Client: How does a nanobody grip a site where greasy side chains lie among several glutamates and a lysine? It has to cover the nonpolar surface without stranding the charges. My target is elongation factor 1-beta from Methanococcales, possibly one domain of it.

The target sequence: MATVIAKIKAMPTSPEINKETLKESLKELVEKFGAKCRGVIDEPLAFGLYSVFIMVEMEEQEGGMDPIEEAMNALDDVESAEVVELSLV

The starting nanobody: QVQLQESGGGLVQPGGSLRLSCAASGFTFRNFVMYWVRQAPEKGLEWVSTISKSGGRTYYKDSVKGRFTVSRDNAKNTLYLQMNSLKPEDAAQYYCATFDRSRGDKAYRGQGTQVTVSS

Folding the sequences together gives this model.
């Protein structure tokens, strides 16, 4: 089975959400799915907003990253989450 | 060519109401999360509200919760902000804004509309 590395971009619902708390929540979420967090960073956007990128490593499996992506989109503090890069290793 | 045009600002007394509109063109409006931001004189831009693509989820800065309501009409390509119980600290230039995720999150905003609150 191949190892999958995904870069997932998450947008918070507001800039008032603590960025370090959001990063930790995303890390904990991916670990609950049996995946490994290879790293998490935030990047500033205009208007005082920011985005978070989390690098997720997991074994290739049915459904791919869809369950993790859906779970992230369901978080109260996440406006949107989407896989923006995907690679096999 | 993303275009955003705000309107509906004006002078209002404390406790009054205003309804801002933002006309959008040059992109598929229903596919974009939209934001209201504001800027008071000599201050930076301040986030006010976020609305999801469908309009089903809305988010507000704590200081405006319960007073402001963001909405959108995707058939008319229009974003709205109903502002009630206005306070002097709400006086600012208000902008609607979005990010084009296909262009590296390039930010767009309109020219803004002025809200003035005076007793």
């Amino acid at each position: 089975m191949a190892t999958v590395i995904a870069k997932i971009k998450a947008m918070p619902t507001s800039p008032e959400i603590n960025k370090e708390t959001l990063k930790e929540s995303l890390k904990e979420l991916v670990e609950k799915f049996g995946a490994k967090c290879r790293g998490v960073i935030d990047e500033p956007l205009a208007f005082g907003l920011y985005s978070v990128f989390i690098m997720v490593e997991m074994e290739e499996q049915e459904g791919g990253m869809d369950p993790i992506e859906e779970a992230m989109n369901a978080l109260d503090d996440v406006e949107s989450a989407e896989v923006v890069e995907l690679s096999l290793v | 060519q993303v275009q955003l045009q705000e309107s509906g600002g004006g002078l209002v007394q404390p406790g009054g109401s205003l309804r801002l509109s933002c006309a959008a063109s040059g992109f598929t409006f229903r596919n974009f999360v939209m934001y209201w931001v504001r800027q008071a004189p000599e201050k930076g831009l301040e986030w006010v509200s976020t609305i999801s693509k469908s309009g089903g989820r809305t988010y507000y800065k704590d200081s405006v919760k319960g007073r402001f309501t963001v909405s959108r009409d995707n058939a008319k390509n229009t974003l709205y902000l109903q502002m009630n119980s206005l306070k002097p600290e709400d006086a600012a230039q208000y902008y609607c804004a979005t990010f084009d995720r296909s262009r590296g999150d390039k930010a767009y905003r309109g020219q803004g509309t002025q809200v003035t609150v005076s007793s």

Consultant: The structures and outcomes here are all computed predictions, and none comes from an experiment. Numbering runs sequentially along each chain, without an antibody scheme. Initially, binder V37, L45, A97, F99, A107 and R109 surround target F47, while binder W47 lies against the target loop from S14 to E16.

Client: Round one pairs S52->N in CDR2 with D105->G in CDR3. S52 grazes target E79, while D105 forms a salt bridge with target K9 and rests against target L45. What happens?

Consultant: The variant is inferior by the score and has no reliable pose. Glycine cannot make the K9 bridge and may loosen the loop, but either swap could be responsible.

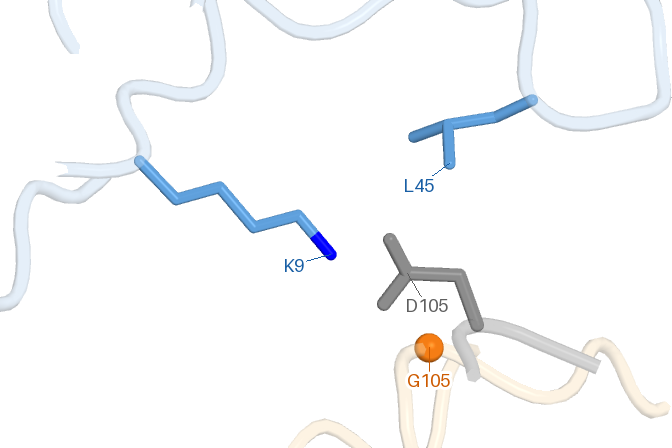
Binder D105->G is shown with the old residue gray, the new one orange, and target K9 and L45 blue. Dashes in these pictures mark polar contacts in a single prediction; the description keeps to bonds found in a majority of the models.

Client: What about Y35->L in CDR1, with S52->R and D105->W? Y35 lies against target L49, and the other two start as before.

Consultant: The score is essentially level, so the starting design remains the current lead. R52 bridges to target E79 and hydrogen-bonds to the V78 backbone. W105 spreads over target K9, A10, M11, L45 and E82. However, L35 hardly reaches L49 and the K9 bridge is gone, so gains and losses may cancel.

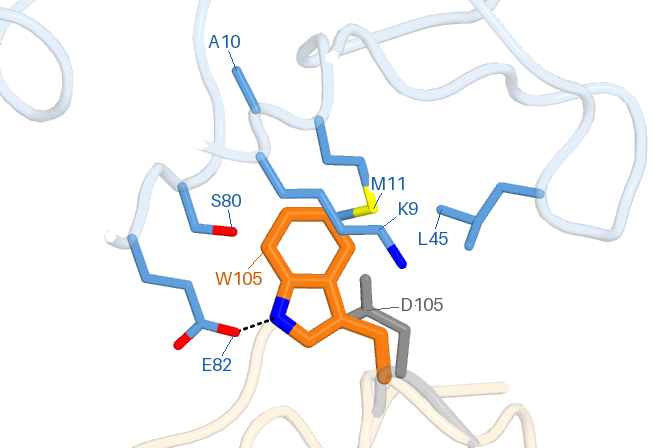
D105->W appears among target K9, M11, L45 and E82, with the old binder laid onto the new pose.

Client: Round three combines V33->I in CDR1, Y35->R, and R101->K in CDR3. V33 contacts target E79, and Y35 target L49. R101 bridges to target E82 and hydrogen-bonds to S80, close to the positive K9.

Consultant: This design is predicted to bind more tightly and becomes the current lead. R35 keeps the L49 contact and adds a salt bridge to E79, which I33 only brushes. K101 still pairs with E82 without crowding K9. Better charge matching is a plausible reason, though no single swap can take the credit.

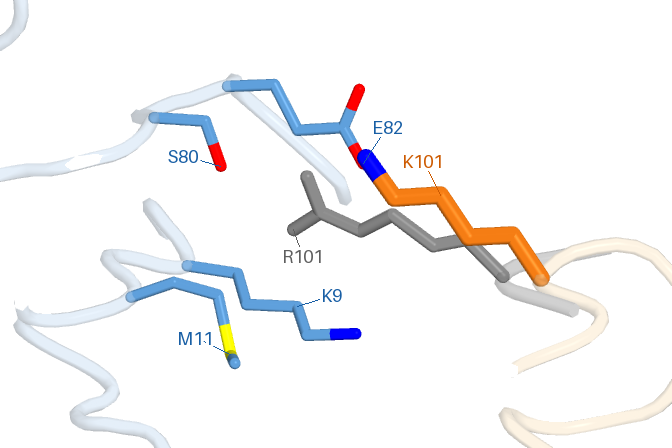
R101->K is drawn with target K9, M11, S80 and E82.

Client: And R35->S with F99->Y? R35 holds target L49 and E79, while F99, in CDR3, covers target L45, A46, F47 and L49.

Consultant: Together they are predicted to destabilize the complex greatly, and no dependable pose emerges. Serine is probably too short to reach E79, and tyrosine may push a hydroxyl into a nonpolar patch.

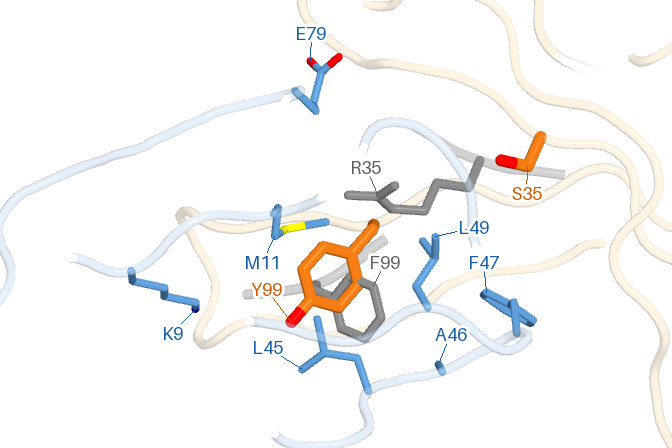
F99->Y and R35->S are shown near target L45, F47, L49 and E79.

Client: Suppose F99->L comes alone, at that same patch.

Consultant: It is superior by the score and joins the current lead. L99 touches target L45, F47 and L49, giving up A46. A smaller, branched hydrocarbon may fit more comfortably than a ring while keeping the patch covered.

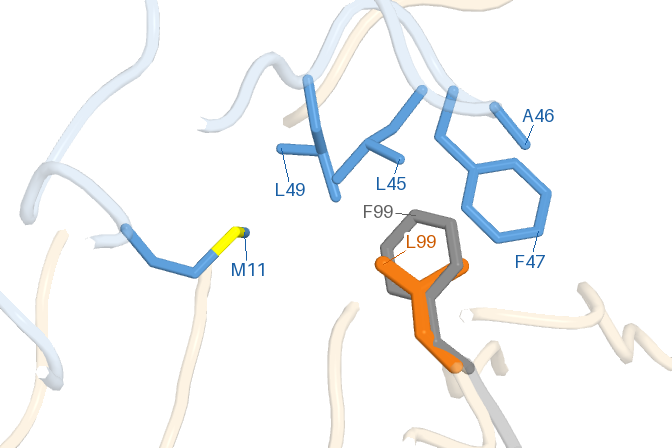
F99->L faces target M11, L45, A46, F47 and L49.

Client: Round six is Y59->W in CDR2, where the tyrosine leans on target T13.

Consultant: Predicted binding hardly changes, and Y59 stays. The larger ring keeps T13 and reaches target E79, but binder L99 loses its contact with target L49, perhaps offsetting the gain.

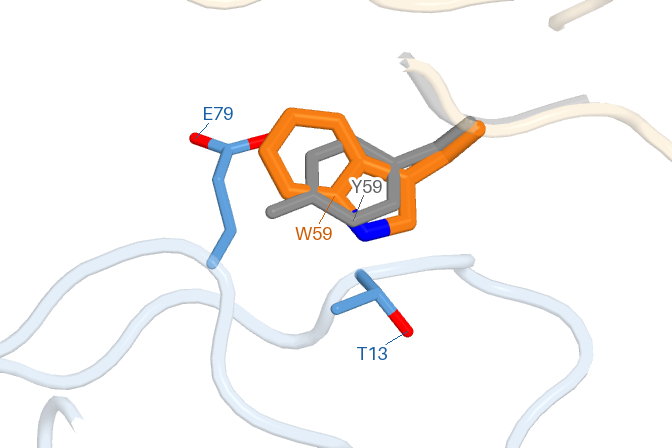
Y59->W is shown beside target T13 and E79.

Client: How do I33->R, A97->F and D105->M fare? I33 skims target E79, A97 in CDR3 sits against target F47, and D105 meets target K9 and L45.

Consultant: Far weaker binding is predicted, with no trustworthy pose. Phenylalanine may take up the room that F47 needs, and methionine cannot form the K9 bridge, but the three effects cannot be separated.

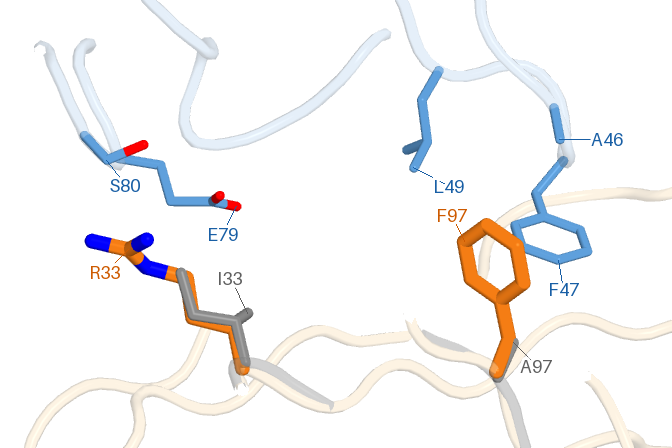
I33->R and A97->F are overlaid on the earlier design's pose near target F47, L49 and E79.

Client: Round eight brings R35->D, plus T98->A and A107->N in CDR3. R35 pairs with target E79. A107 contacts target F47, which T98 only grazes.

Consultant: This one is far inferior by the score and cannot be placed with confidence. Aspartate would face the like charge of E79, and asparagine would put a polar amide beside F47. Either could contribute.

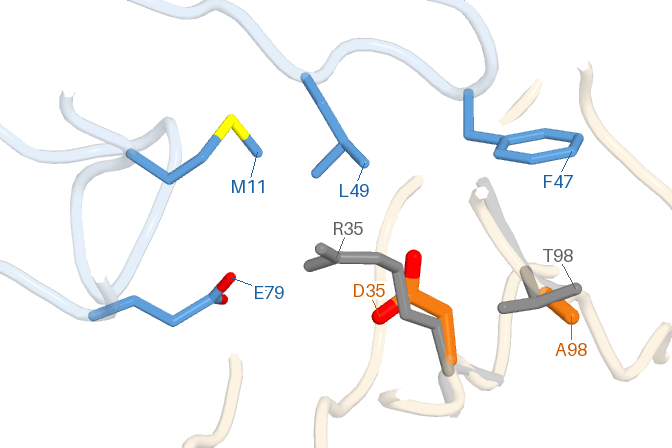
R35->D and T98->A are overlaid on the earlier design's pose near target F47, L49 and E79.

Client: What does I33->H do alone, given the isoleucine's marginal contact with target E79?

Consultant: The complex is predicted to be about as stable, so the current lead stands. Histidine makes fuller contact with E79, which apparently adds little.

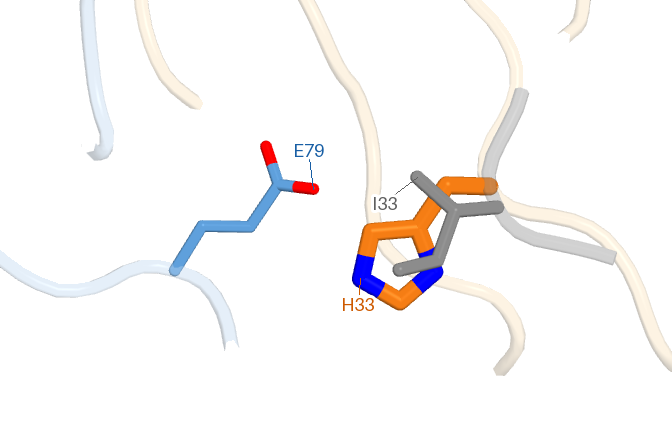
I33->H is drawn next to target E79.

Client: Round ten is R35->Y, restoring the starting residue where arginine meets target L49 and E79.

Consultant: That is predicted to destabilize the complex, so R35 stays. Tyrosine keeps L49 but loses the salt bridge, and a new hydrogen bond from binder Y59 to E79 apparently cannot compensate. This isolated swap suggests that the positive charge matters.

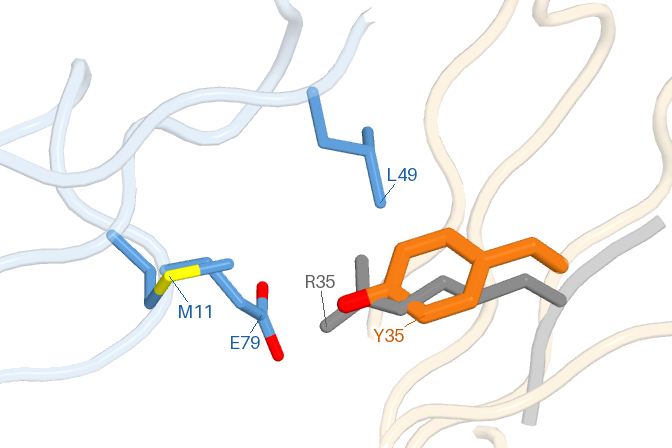
R35->Y is shown with target M11, L49 and E79.

Client: Next come N31->D, K101->T and D105->G. N31, in CDR1, has no lasting target contact. In the current lead, K101 hydrogen-bonds to target S80, and D105 still meets target K9 and L45.

Consultant: The trio is predicted to bind much more weakly. D31 remains out of contact, while T101 and G105 scarcely reach target K9 and L45, respectively. Losing two polar links from CDR3 is the likely cost, although D105->G again comes with other swaps.

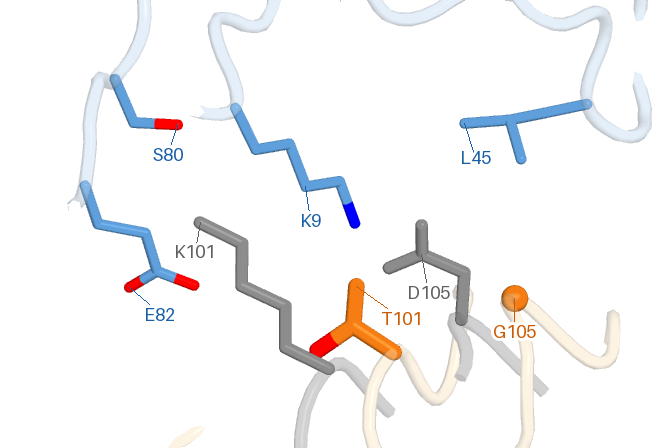
K101->T and D105->G appear with target K9, L45, S80 and E82.

Client: What of I33->V with K53->P? I33 just brushes target E79, and K53, in CDR2, has no steady partner on the target.

Consultant: The pair is predicted to stabilize the complex, and both swaps enter the current lead. V33 still only brushes E79 and P53 has no steady partner either, so the contacts don't explain it. Proline might stiffen CDR2 in a useful shape, but that is conjecture.

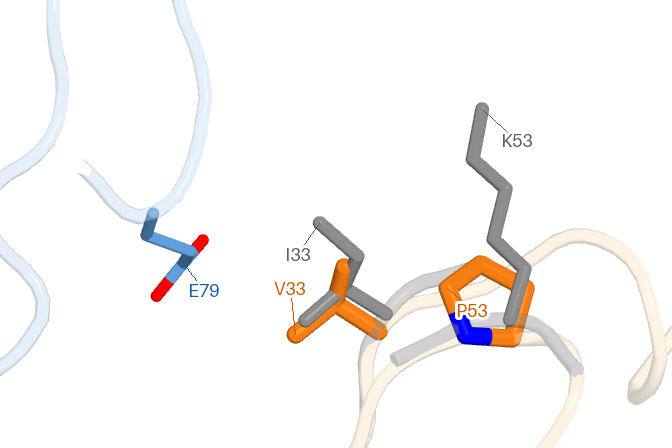
I33->V and K53->P are drawn with target E79.

Client: Round thirteen applies R35->Y, P53->K and L99->F. R35 engages target L49 and E79, P53 makes no lasting contact, and L99 now touches target L45 and F47.

Consultant: By the score, the result is far inferior. Y35 loses the E79 bridge, K53 stays out of contact, and F99 spreads across target M11, L45, A46, F47 and L49. Undoing three earlier changes probably compounds the cost, even though phenylalanine touches more of the target.

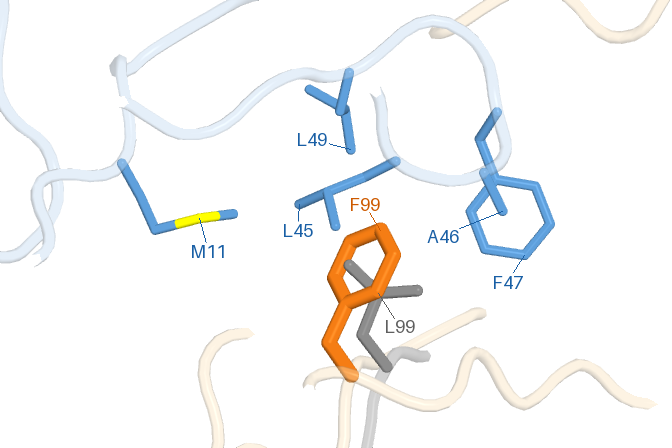
L99->F is shown against target M11, L45, A46, F47 and L49.

Client: And Y59->L, A97->W and Y108->D? Y59 rests on target T13 and A97 on target F47, which Y108 in CDR3 only skims.

Consultant: A large destabilization is predicted, without a credible pose. As with phenylalanine earlier, I suspect a bulky ring at 97 crowds out F47, though neither ring is tested alone.

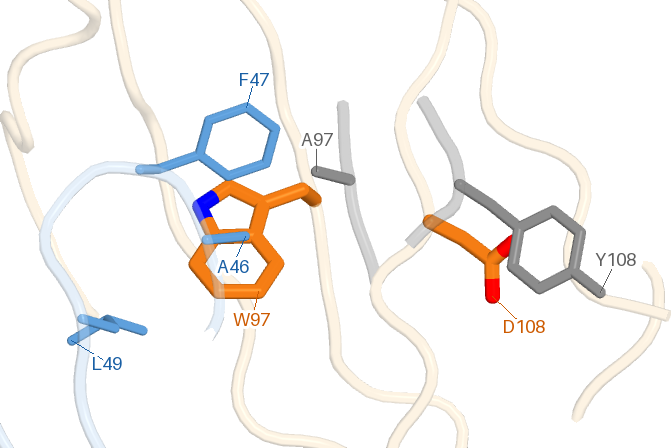
A97->W and Y108->D appear near target A46, F47 and L49.

Client: Consider T50->N and R57->K in CDR2, with Y108->M. In the current lead, T50 grazes target E79, R57 hydrogen-bonds to the backbone of target V78 and E79, and Y108 skims target F47.

Consultant: This variant is predicted to bind far more weakly. N50 gains a hydrogen bond to the target T13 backbone and M108 still skims F47, but K57 has no steady contact. Lysine keeps the charge, so the missing feature may be arginine's reach and its several hydrogen-bond donors. The other swaps could share the blame.

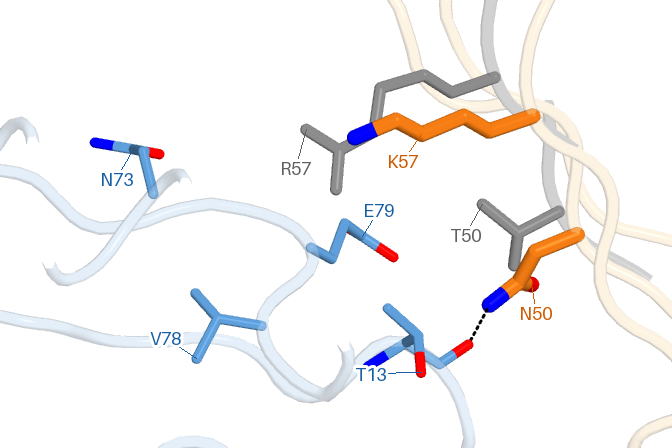
T50->N and R57->K are drawn with target T13, N73, V78 and E79.

Client: What about A97->D alone, where the alanine meets target F47?

Consultant: It is far inferior by the score, and no reliable pose is found. Burying a carboxylate against a phenyl ring would strip away its water without supplying a partner. Together with the ring swaps, this suggests that 97 needs to be both small and nonpolar.

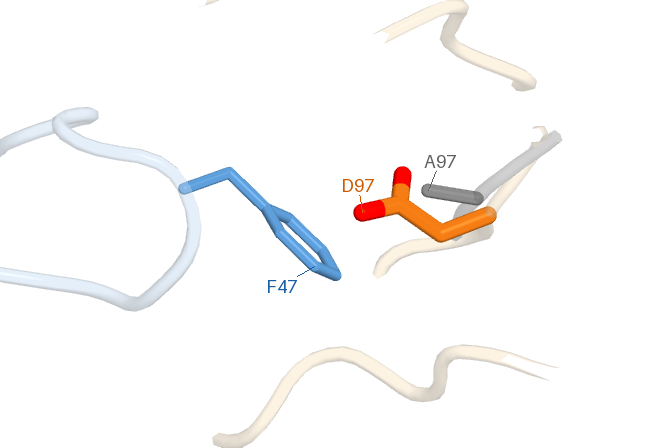
A97->D is overlaid on the earlier design's pose beside target F47.

Client: Which design comes out best overall?

Consultant: The one from round twelve, which carries Y35->R, K53->P, F99->L and R101->K, with position 33 back at valine. It is far superior to the start by the score, and its interface is predicted with confidence.

Its sequence: QVQLQESGGGLVQPGGSLRLSCAASGFTFRNFVMRWVRQAPEKGLEWVSTISPSGGRTYYKDSVKGRFTVSRDNAKNTLYLQMNSLKPEDAAQYYCATLDKSRGDKAYRGQGTQVTVSS

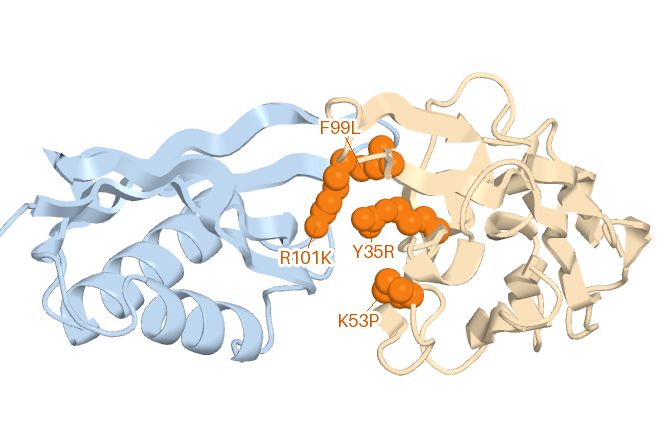
The whole complex shows the target in pale blue and the binder in pale orange, with side chains that differ from the start as orange spheres.

Client: So what does this target want from a binder?

Consultant: The predictions favor a snug, mostly nonpolar pocket for target F47, built from binder V37, L45, A97, L99, A107 and R109. Alanine suits 97, and leucine is preferred to phenylalanine at 99. Alongside, binder W47 and Y59 lay aromatic rings on the target loop from T13 to P15, and binder K61 pairs with target E16.

They also favor arginine at binder 35, where one long, positive side chain serves both target L49 and E79. With less certainty, because the swaps come in groups, they favor binder R57 for backbone hydrogen bonds, P53, K101, and D105 opposite target K9, although tryptophan at 105 is tolerated in one combination.

They argue against negative charge at 97, and probably against bulk there, short or acidic residues at 35, and trimming 101 and 105 together. Extra contact alone, as with histidine at 33 or tryptophan at 59, brings no predicted gain.